Side-chain changes in a minibinder for a MIP18 family-like protein

The target was a MIP18 family-like domain-containing protein from the TACK group of archaea, possibly a single domain of the full protein.

Target sequence: MPNFRCVGVGVNREEIKRKVIEALKEVYDPEIPVDVYNLGLVYDINVDDEGNVKVVLGATAPGCPVAYMIVAQAEEAIRRKVPEAKNVQVELDLYRPWDPRRITKEGREKLKALYGYDIVEEMIKRMGLDSDNQQGA

Its site combined a loop spanning V27 to V34 with two largely helical patches, one from C64 to E76 and the other from K110 to Y115. The binder was an 85-residue minibinder that faced the site with its first and third helices.

Starting binder sequence: SSEFAIRWAEKWIERMKFLIGKLKDPEEAEKFKDELDEIVEEVREAARKDDDDSEEELMRLLMRLYRLLQKLIRAVLEQIEKENQ

Computed backbone of the complex, before any changes:
């Protein structure tokens, strides 16, 4: 039963995951003009031994049609960039509220360059998330 | 409802005008502006009708706007990256 060239080497999960991340960096949020990966909206990426891909996305504004548009765009981008993936599922998690502290250093720098000031810091202040600095809280 | 879709479209149209203003290549900026102006006119027409058919049309227009916004954000961010090199 000589199928030795296919055993254990047909699925490279690390490479698939890397390409999935690259695909997600092409998908932008329309409210905060940075890709969903650097925005911290990618809650989970799972690639199994068969090459099935599952991605869990958050949303900056839950309950609007925008989230489903982003899901559709993410599925399209992954299927285009990762043709070796067998099944691609992008799911929306509206139960975990998005936290702007999840924005990466790269995302924060892109937004600062675009707006001319540290807009992420302003988001954190307006949402009361800097109250972890417990001055009189 | 159509009111919800109109509100989102208006937010994105305003965002796109801001982003178009960031483009340094005037031919590229004009191309985005022309495409945006076409969508804006169609949104205004659908919003005036305010019936069940117009809600479905507004959702299609929101998707067109979303896709154009994707391209615009990419263009602006790529321009910024080049300037920082």
């Amino acid at each position: 039963m000589p199928n030795f060239r296919c055993v254990g080497v047909g699925v490279n999960r690390e490479e698939i995951k890397r390409k999935v991340i690259e695909a997600l960096k092409e998908v932008y949020d329309p409210e905060i003009p940075v890709d969903v990966y650097n925005l911290g909206l990618v809650y989970d990426i799972n690639v199994d031994d068969e090459g099935n891909v599952k991605v869990v996305l958050g949303a900056t504004a839950p309950g609007c049609p925008v989230a489903y548009m982003i899901v559709a765009q993410a599925e399209e981008a992954i299927r285009r960039k990762v043709p070796e993936a067998k099944n691609v599922q992008v799911e929306l998690d509206l139960y975990r509220p998005w936290d702007p502290r999840r924005i990466t250093k790269e995302g924060r720098e892109k937004l600062k360059a675009l707006y001319g000031y540290d807009i992420v810091e302003e988001m954190i202040k307006r949402m009361g998330l800097d109250s972890d600095n417990q001055q009189g809280a | 409802s159509s009111e919800f879709a109109i509100r989102w479209a208006e937010k994105w149209i305003e965002r796109m005008k801001f982003l178009i203003g960031k483009l340094k290549d005037p031919e590229e900026a004009e191309k985005f502006k022309d495409e945006l102006d076409e969508i804006v006119e169609e949104v205004r027409e659908a919003a005036r009708k305010d019936d069940d058919d117009s809600e479905e049309e507004l959702m299609r227009l929101l998707m067109r706007l979303y896709r154009l916004l994707q391209k615009l954000i990419r263009a602006v961010l790529e321009q910024i990256e080049k300037e920082n090199q």

All structures and binding outcomes described here were predicted computationally, and none was measured. Each trial was compared with the reference, the best design up to that point. Residues belong to the binder unless assigned to the target.

Trial 1, W8->H + L77->Y, increased predicted affinity and became the reference. In the third helix, Y77 kept the leucine's contacts with target Y28 and K110, reached target L114 and hydrogen-bonded to the target P33 backbone. In the first helix, H8 retained target V66 but gave up target E31 and C64. The tyrosine's reach and hydroxyl plausibly explained the gain, although neither edit was tested alone.

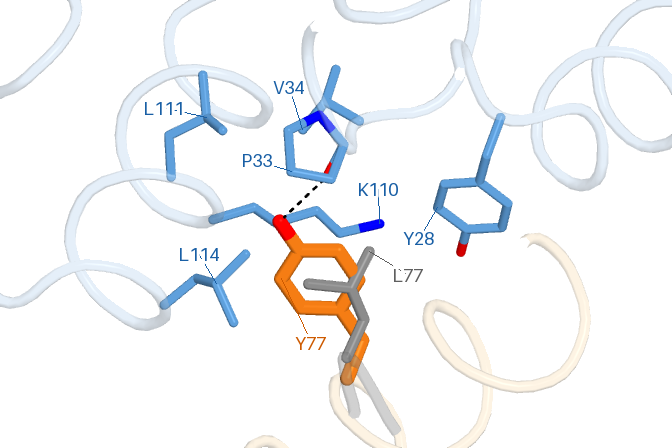
L77->Y beside target Y28, P33, K110 and L114, with the old side chain gray, the new one orange and target residues blue. In every panel, a dashed line is a polar contact in that particular model; the text goes by what most predictions agree on, which may be fewer bonds.

Trial 2, R67->N + Y77->I, had a negative predicted effect. R67, in the third helix, had formed a hydrogen bond to target Q73 and a salt bridge with target E76, whereas the short, neutral asparagine only grazed the former. I77 retained target K110 alone, so both positions lost polar interactions.

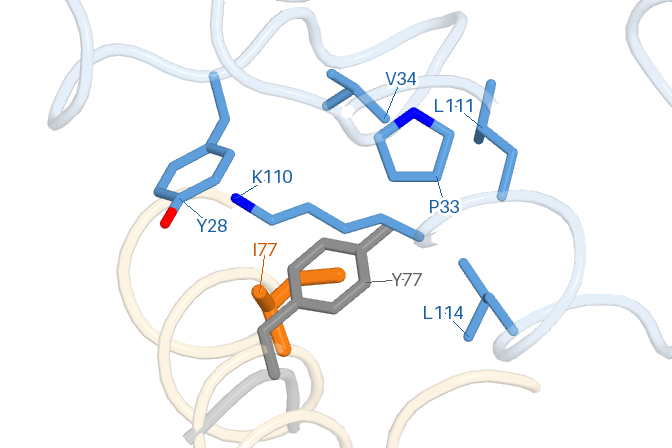
Y77->I with target Y28, P33, K110 and L114.

With F4->V + R74->N in trial 3, predicted affinity was essentially unchanged. Near the start of the first helix, V4 still touched target P65 but no longer V66. In the third, N74 rested against target Y28, which the arginine had only brushed.

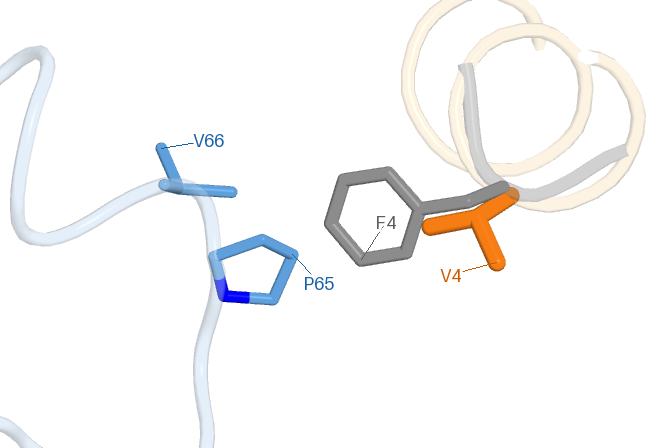
F4->V next to target P65 and V66.

Trial 4, F18->W + Q70->F, decreased predicted affinity. W18, in the first helix, added target L114 to the existing contact with target Y115. F70, in the third, lay against target V27, Y28 and Q73 but could not make the glutamine's hydrogen bond to the target Y28 backbone. Wider contact may not have compensated for that bond.

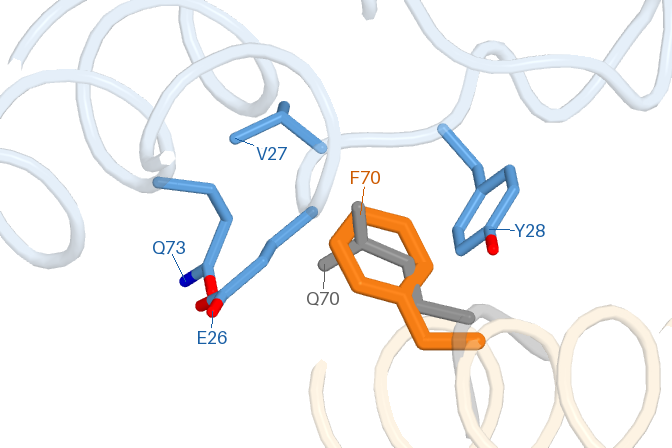
Q70->F among target V27, Y28 and Q73.

In trial 5, F4->D + K11->R had a neutral predicted effect. D4 made no lasting contact with the target, suggesting that the phenylalanine contributed little. R11, in the first helix, preserved the positive charge and the salt bridge with target E31.

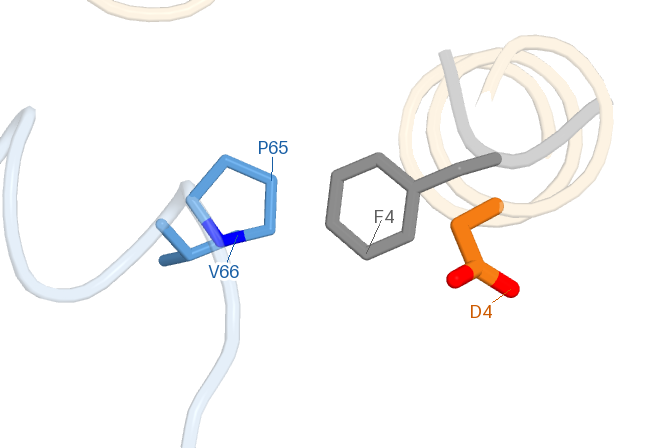
F4->D near target P65 and V66.

For trial 6, W12->M + Y77->I + K82->R, the predicted effect was negative. W12, in the first helix, had covered target P30, V66 and M69 and hydrogen-bonded to target E31, while methionine touched only target V66. I77 again kept just target K110, and K11 lost its salt bridge. Position 82 had no stable contact in either form.

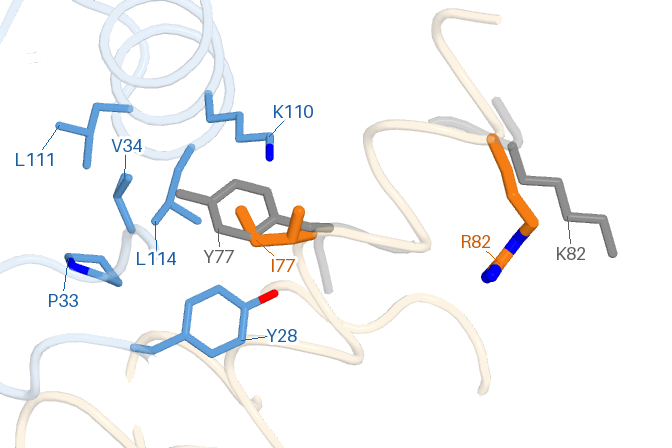
Y77->I and K82->R, with target Y28, P33, K110 and L114.

Trial 7, F18->L + Y66->K + L69->I, sharply decreased predicted affinity. L18 fell short of target Y115, while I69, in the third helix, stayed against target P30. K66 kept most of the tyrosine's contacts and gained a hydrogen bond to target Q73, but lost target I70. Placing a charge beside the nonpolar target P30 and M69 was probably costly.

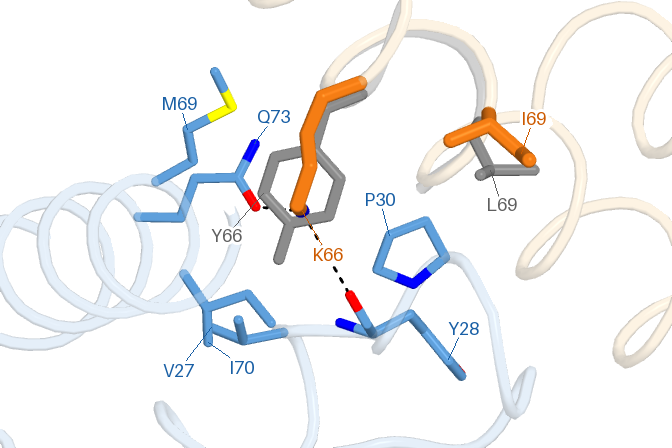
Y66->K and L69->I with target Y28, P30, M69, I70 and Q73.

The predicted effect of trial 8, K11->H + R15->Y + L19->P, was strongly negative. In the first helix, H11 reduced the salt bridge with target E31 to a hydrogen bond. Y15 exchanged the arginine's salt bridge and bonds to the target P30 and E31 backbone for a hydrogen bond to target Y115. P19 lost target L114 and, lacking a backbone NH, may also have distorted the helix.

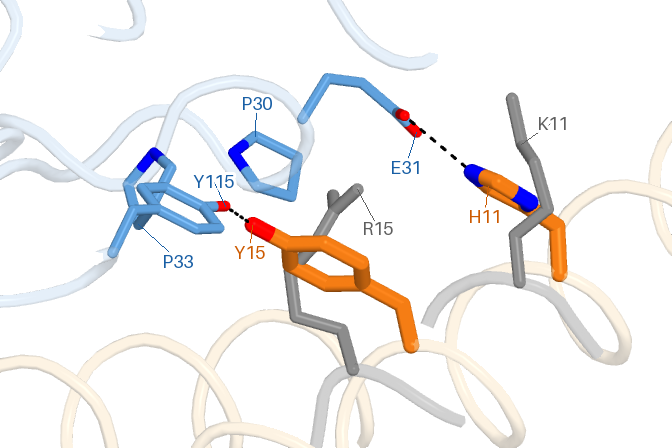
R15->Y and K11->H with target P30, E31 and Y115.

Trial 9, W12->R + R74->K + Y77->V, produced a large decrease in predicted affinity. The binder could not be placed reliably, so contacts offered no explanation. A charge facing the tryptophan's mostly nonpolar patch and a short side chain at 77 were both possible causes.

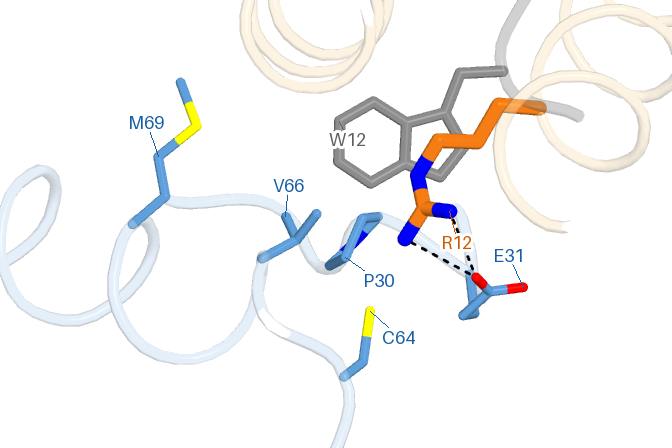
W12->R with target P30, E31, V66 and M69.

In trial 10, F18->I + R67->E + Y77->K, predicted affinity fell steeply. Neither I18 nor E67 held a target contact. K77 surrendered the tyrosine's interactions and brought a positive charge close to target K110, which probably repelled it.

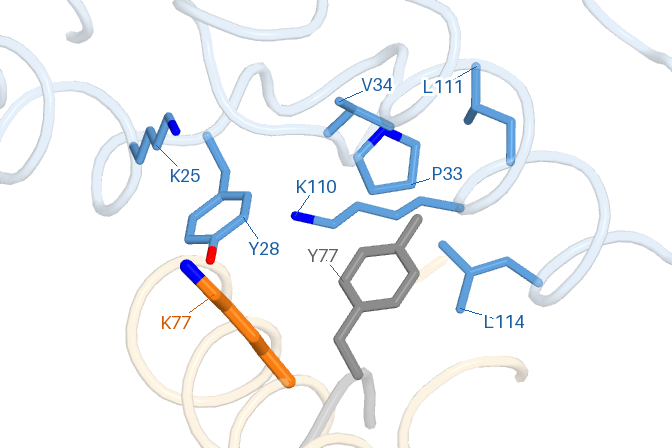
Y77->K with target Y28, P33, K110 and L114.

Trial 11, L19->Q + L62->I + Q70->N, lowered predicted affinity. Polar Q19 only skimmed target L114, perhaps weakening a hydrophobic contact. I62, in the third helix, still met target M69, and N70 kept the bond to the target Y28 backbone, so the contacts explained the decrease only in part.

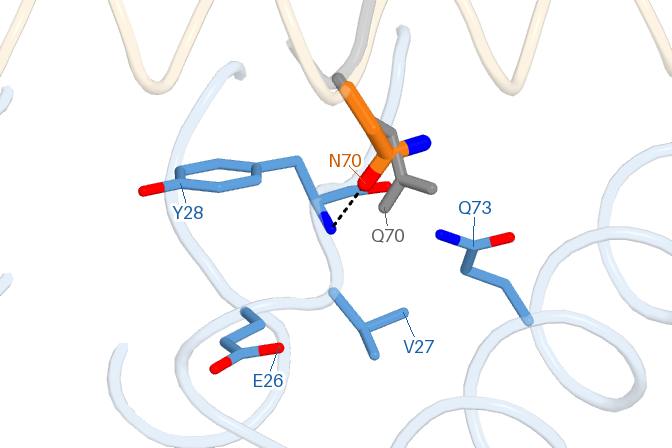
Q70->N beside target V27, Y28 and Q73.

The predicted effect was negative in trial 12, W12->E + M63->K + Y66->M. E12 touched only target P30 and put an acid near the acidic target loop. M66 gained target V66 but lost target M69, Q73 and the bond to Y28, seemingly covering the patch less well than a ring. K63, in the third helix, maintained contact with target M69.

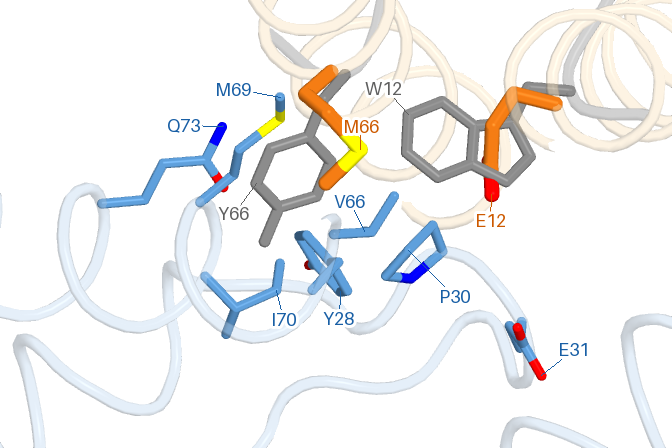
Y66->M and W12->E with target P30, E31, V66, M69 and Q73.

Trial 13, Y66->W + I73->V + Y77->I, greatly decreased predicted affinity. W66 added target V66 and switched its hydrogen bond from target Y28 to Q73. V73, in the third helix, kept target Y28 and P33, while I77 again held only target K110. The salt bridges of R15 and R67 disappeared, possibly because the bulkier ring shifted the fit.

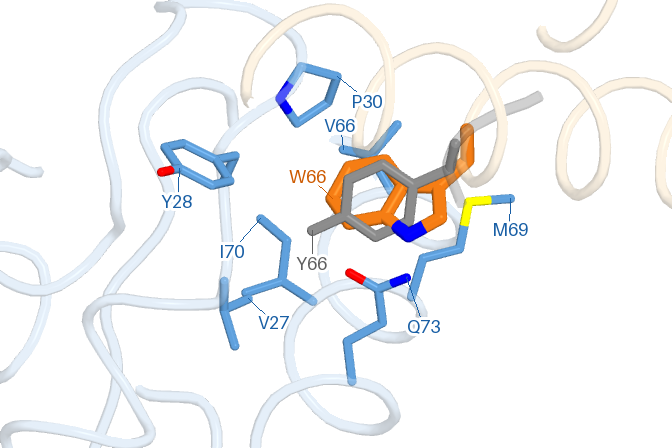
Y66->W among target P30, V66, M69, I70 and Q73.

Trial 14, Q70->W + Y77->Q, had a strongly negative predicted effect. W70 lay against target Y28 and Q73, bonding to the latter instead of the former's backbone. Q77 kept the hydrogen bond to target P33 but lost target Y28, K110 and L114, suggesting that the tyrosine's ring mattered beyond its hydroxyl.

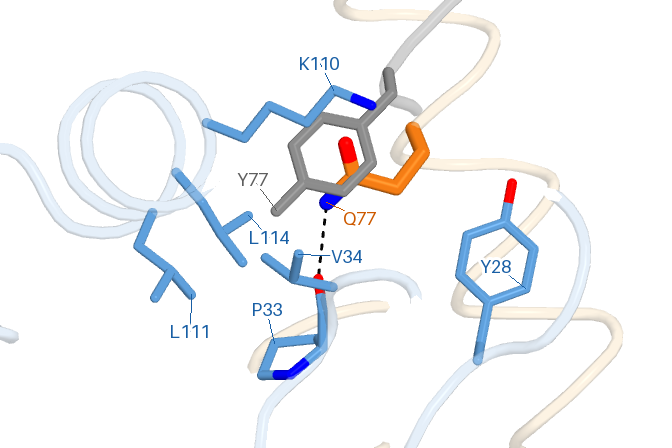
Y77->Q with target Y28, P33, K110 and L114.

Trial 15, W12->L + R15->M + Y66->F, increased predicted affinity and became the reference. L12 touched only target P30, and M15 replaced the arginine's polar bonds with contact along target E31 and P33. F66 lost the hydrogen bond to target Y28 but kept its other contacts and added target V66. The polar bonds of all three former residues were thus dispensable in this combination. Nonpolar side chains may have been cheaper to bury, though no single edit could be credited.

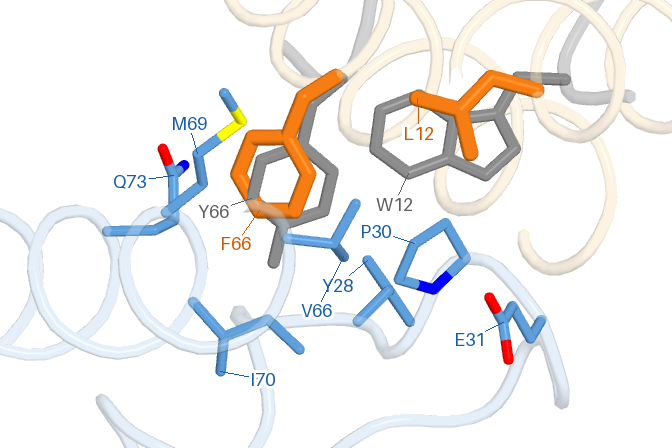
Y66->F and W12->L with target P30, E31, V66, M69 and I70.

With L69->F + Q70->F in trial 16, predicted affinity decreased sharply, and no dependable binding arrangement emerged. L69 had rested on target P30, and Q70 had bonded to the target Y28 backbone. Adjacent rings may have crowded this loop, but there were no contacts to confirm it.

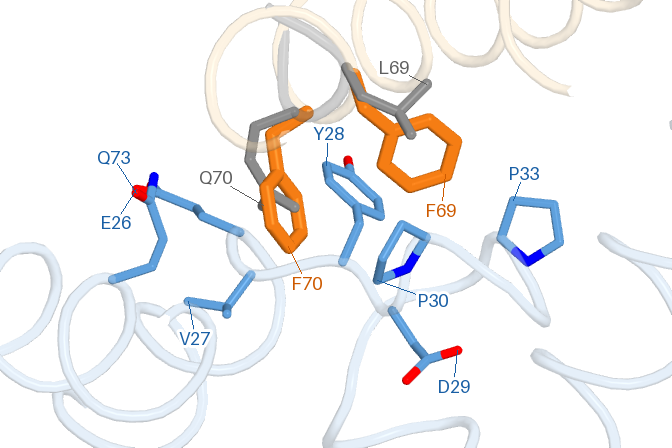
Q70->F and L69->F, laid onto the reference's pose, with target Y28, P30 and Q73.

Trial 17, K11->R + M63->K + R74->K, left predicted affinity about the same. R11 kept the salt bridge with target E31, while K63 and K74 still lay against target M69 and Y28, respectively, presumably through their aliphatic stems.

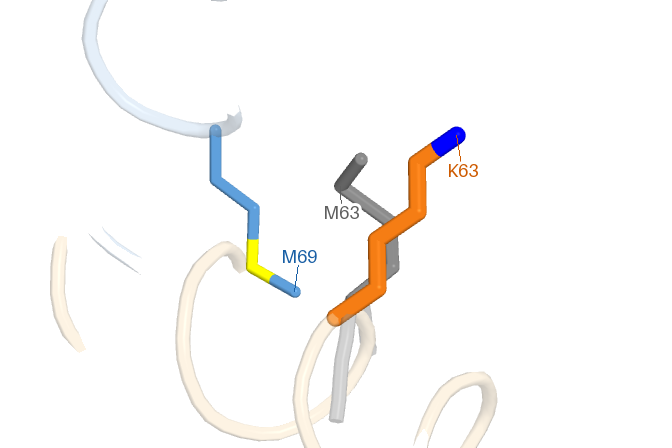
M63->K beside target M69.

The best design overall was that of trial 15, carrying W8->H + W12->L + R15->M + Y66->F + L77->Y. Its predicted affinity was far higher than the starting design's, and its interface was modelled with confidence.

Final binder sequence: SSEFAIRHAEKLIEMMKFLIGKLKDPEEAEKFKDELDEIVEEVREAARKDDDDSEEELMRLLMRLFRLLQKLIRAVYEQIEKENQ

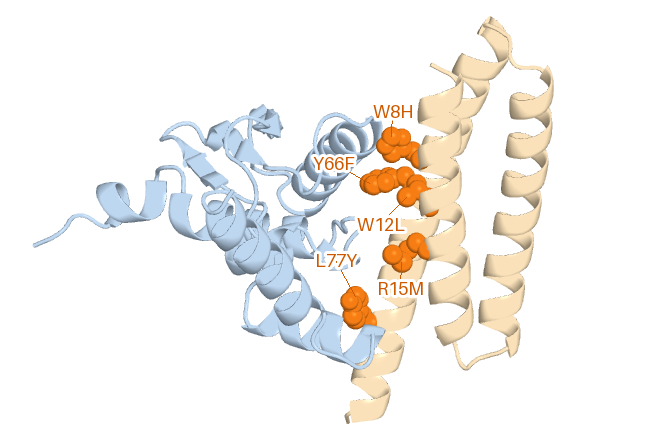
The final complex, with the target pale blue, the binder pale orange and side chains that differ from the start as orange spheres.

Although edits were always tested together, the predictions favored an interface carried by two aromatic residues of the third helix. These were tyrosine at 77, spanning target Y28, K110 and L114 while bonding to the P33 backbone, and phenylalanine at 66, covering target P30, V66, M69 and I70. Around them, the favored design had glutamine at 70 for the target Y28 backbone, aliphatic residues at 69 and 73 against the loop, and arginine at 67 for target Q73 and E76. In the first helix, the predictions favored flexible nonpolar residues at 12 and 15, lysine or arginine at 11 for target E31, and F18 and L19 against target L114 and Y115. Positions 4, 63 and 74 appeared tolerant. The predictions argued against replacing Y77, placing charges at 12 or 66, putting large rings at 69 or 70, shrinking F18 and introducing proline at 19.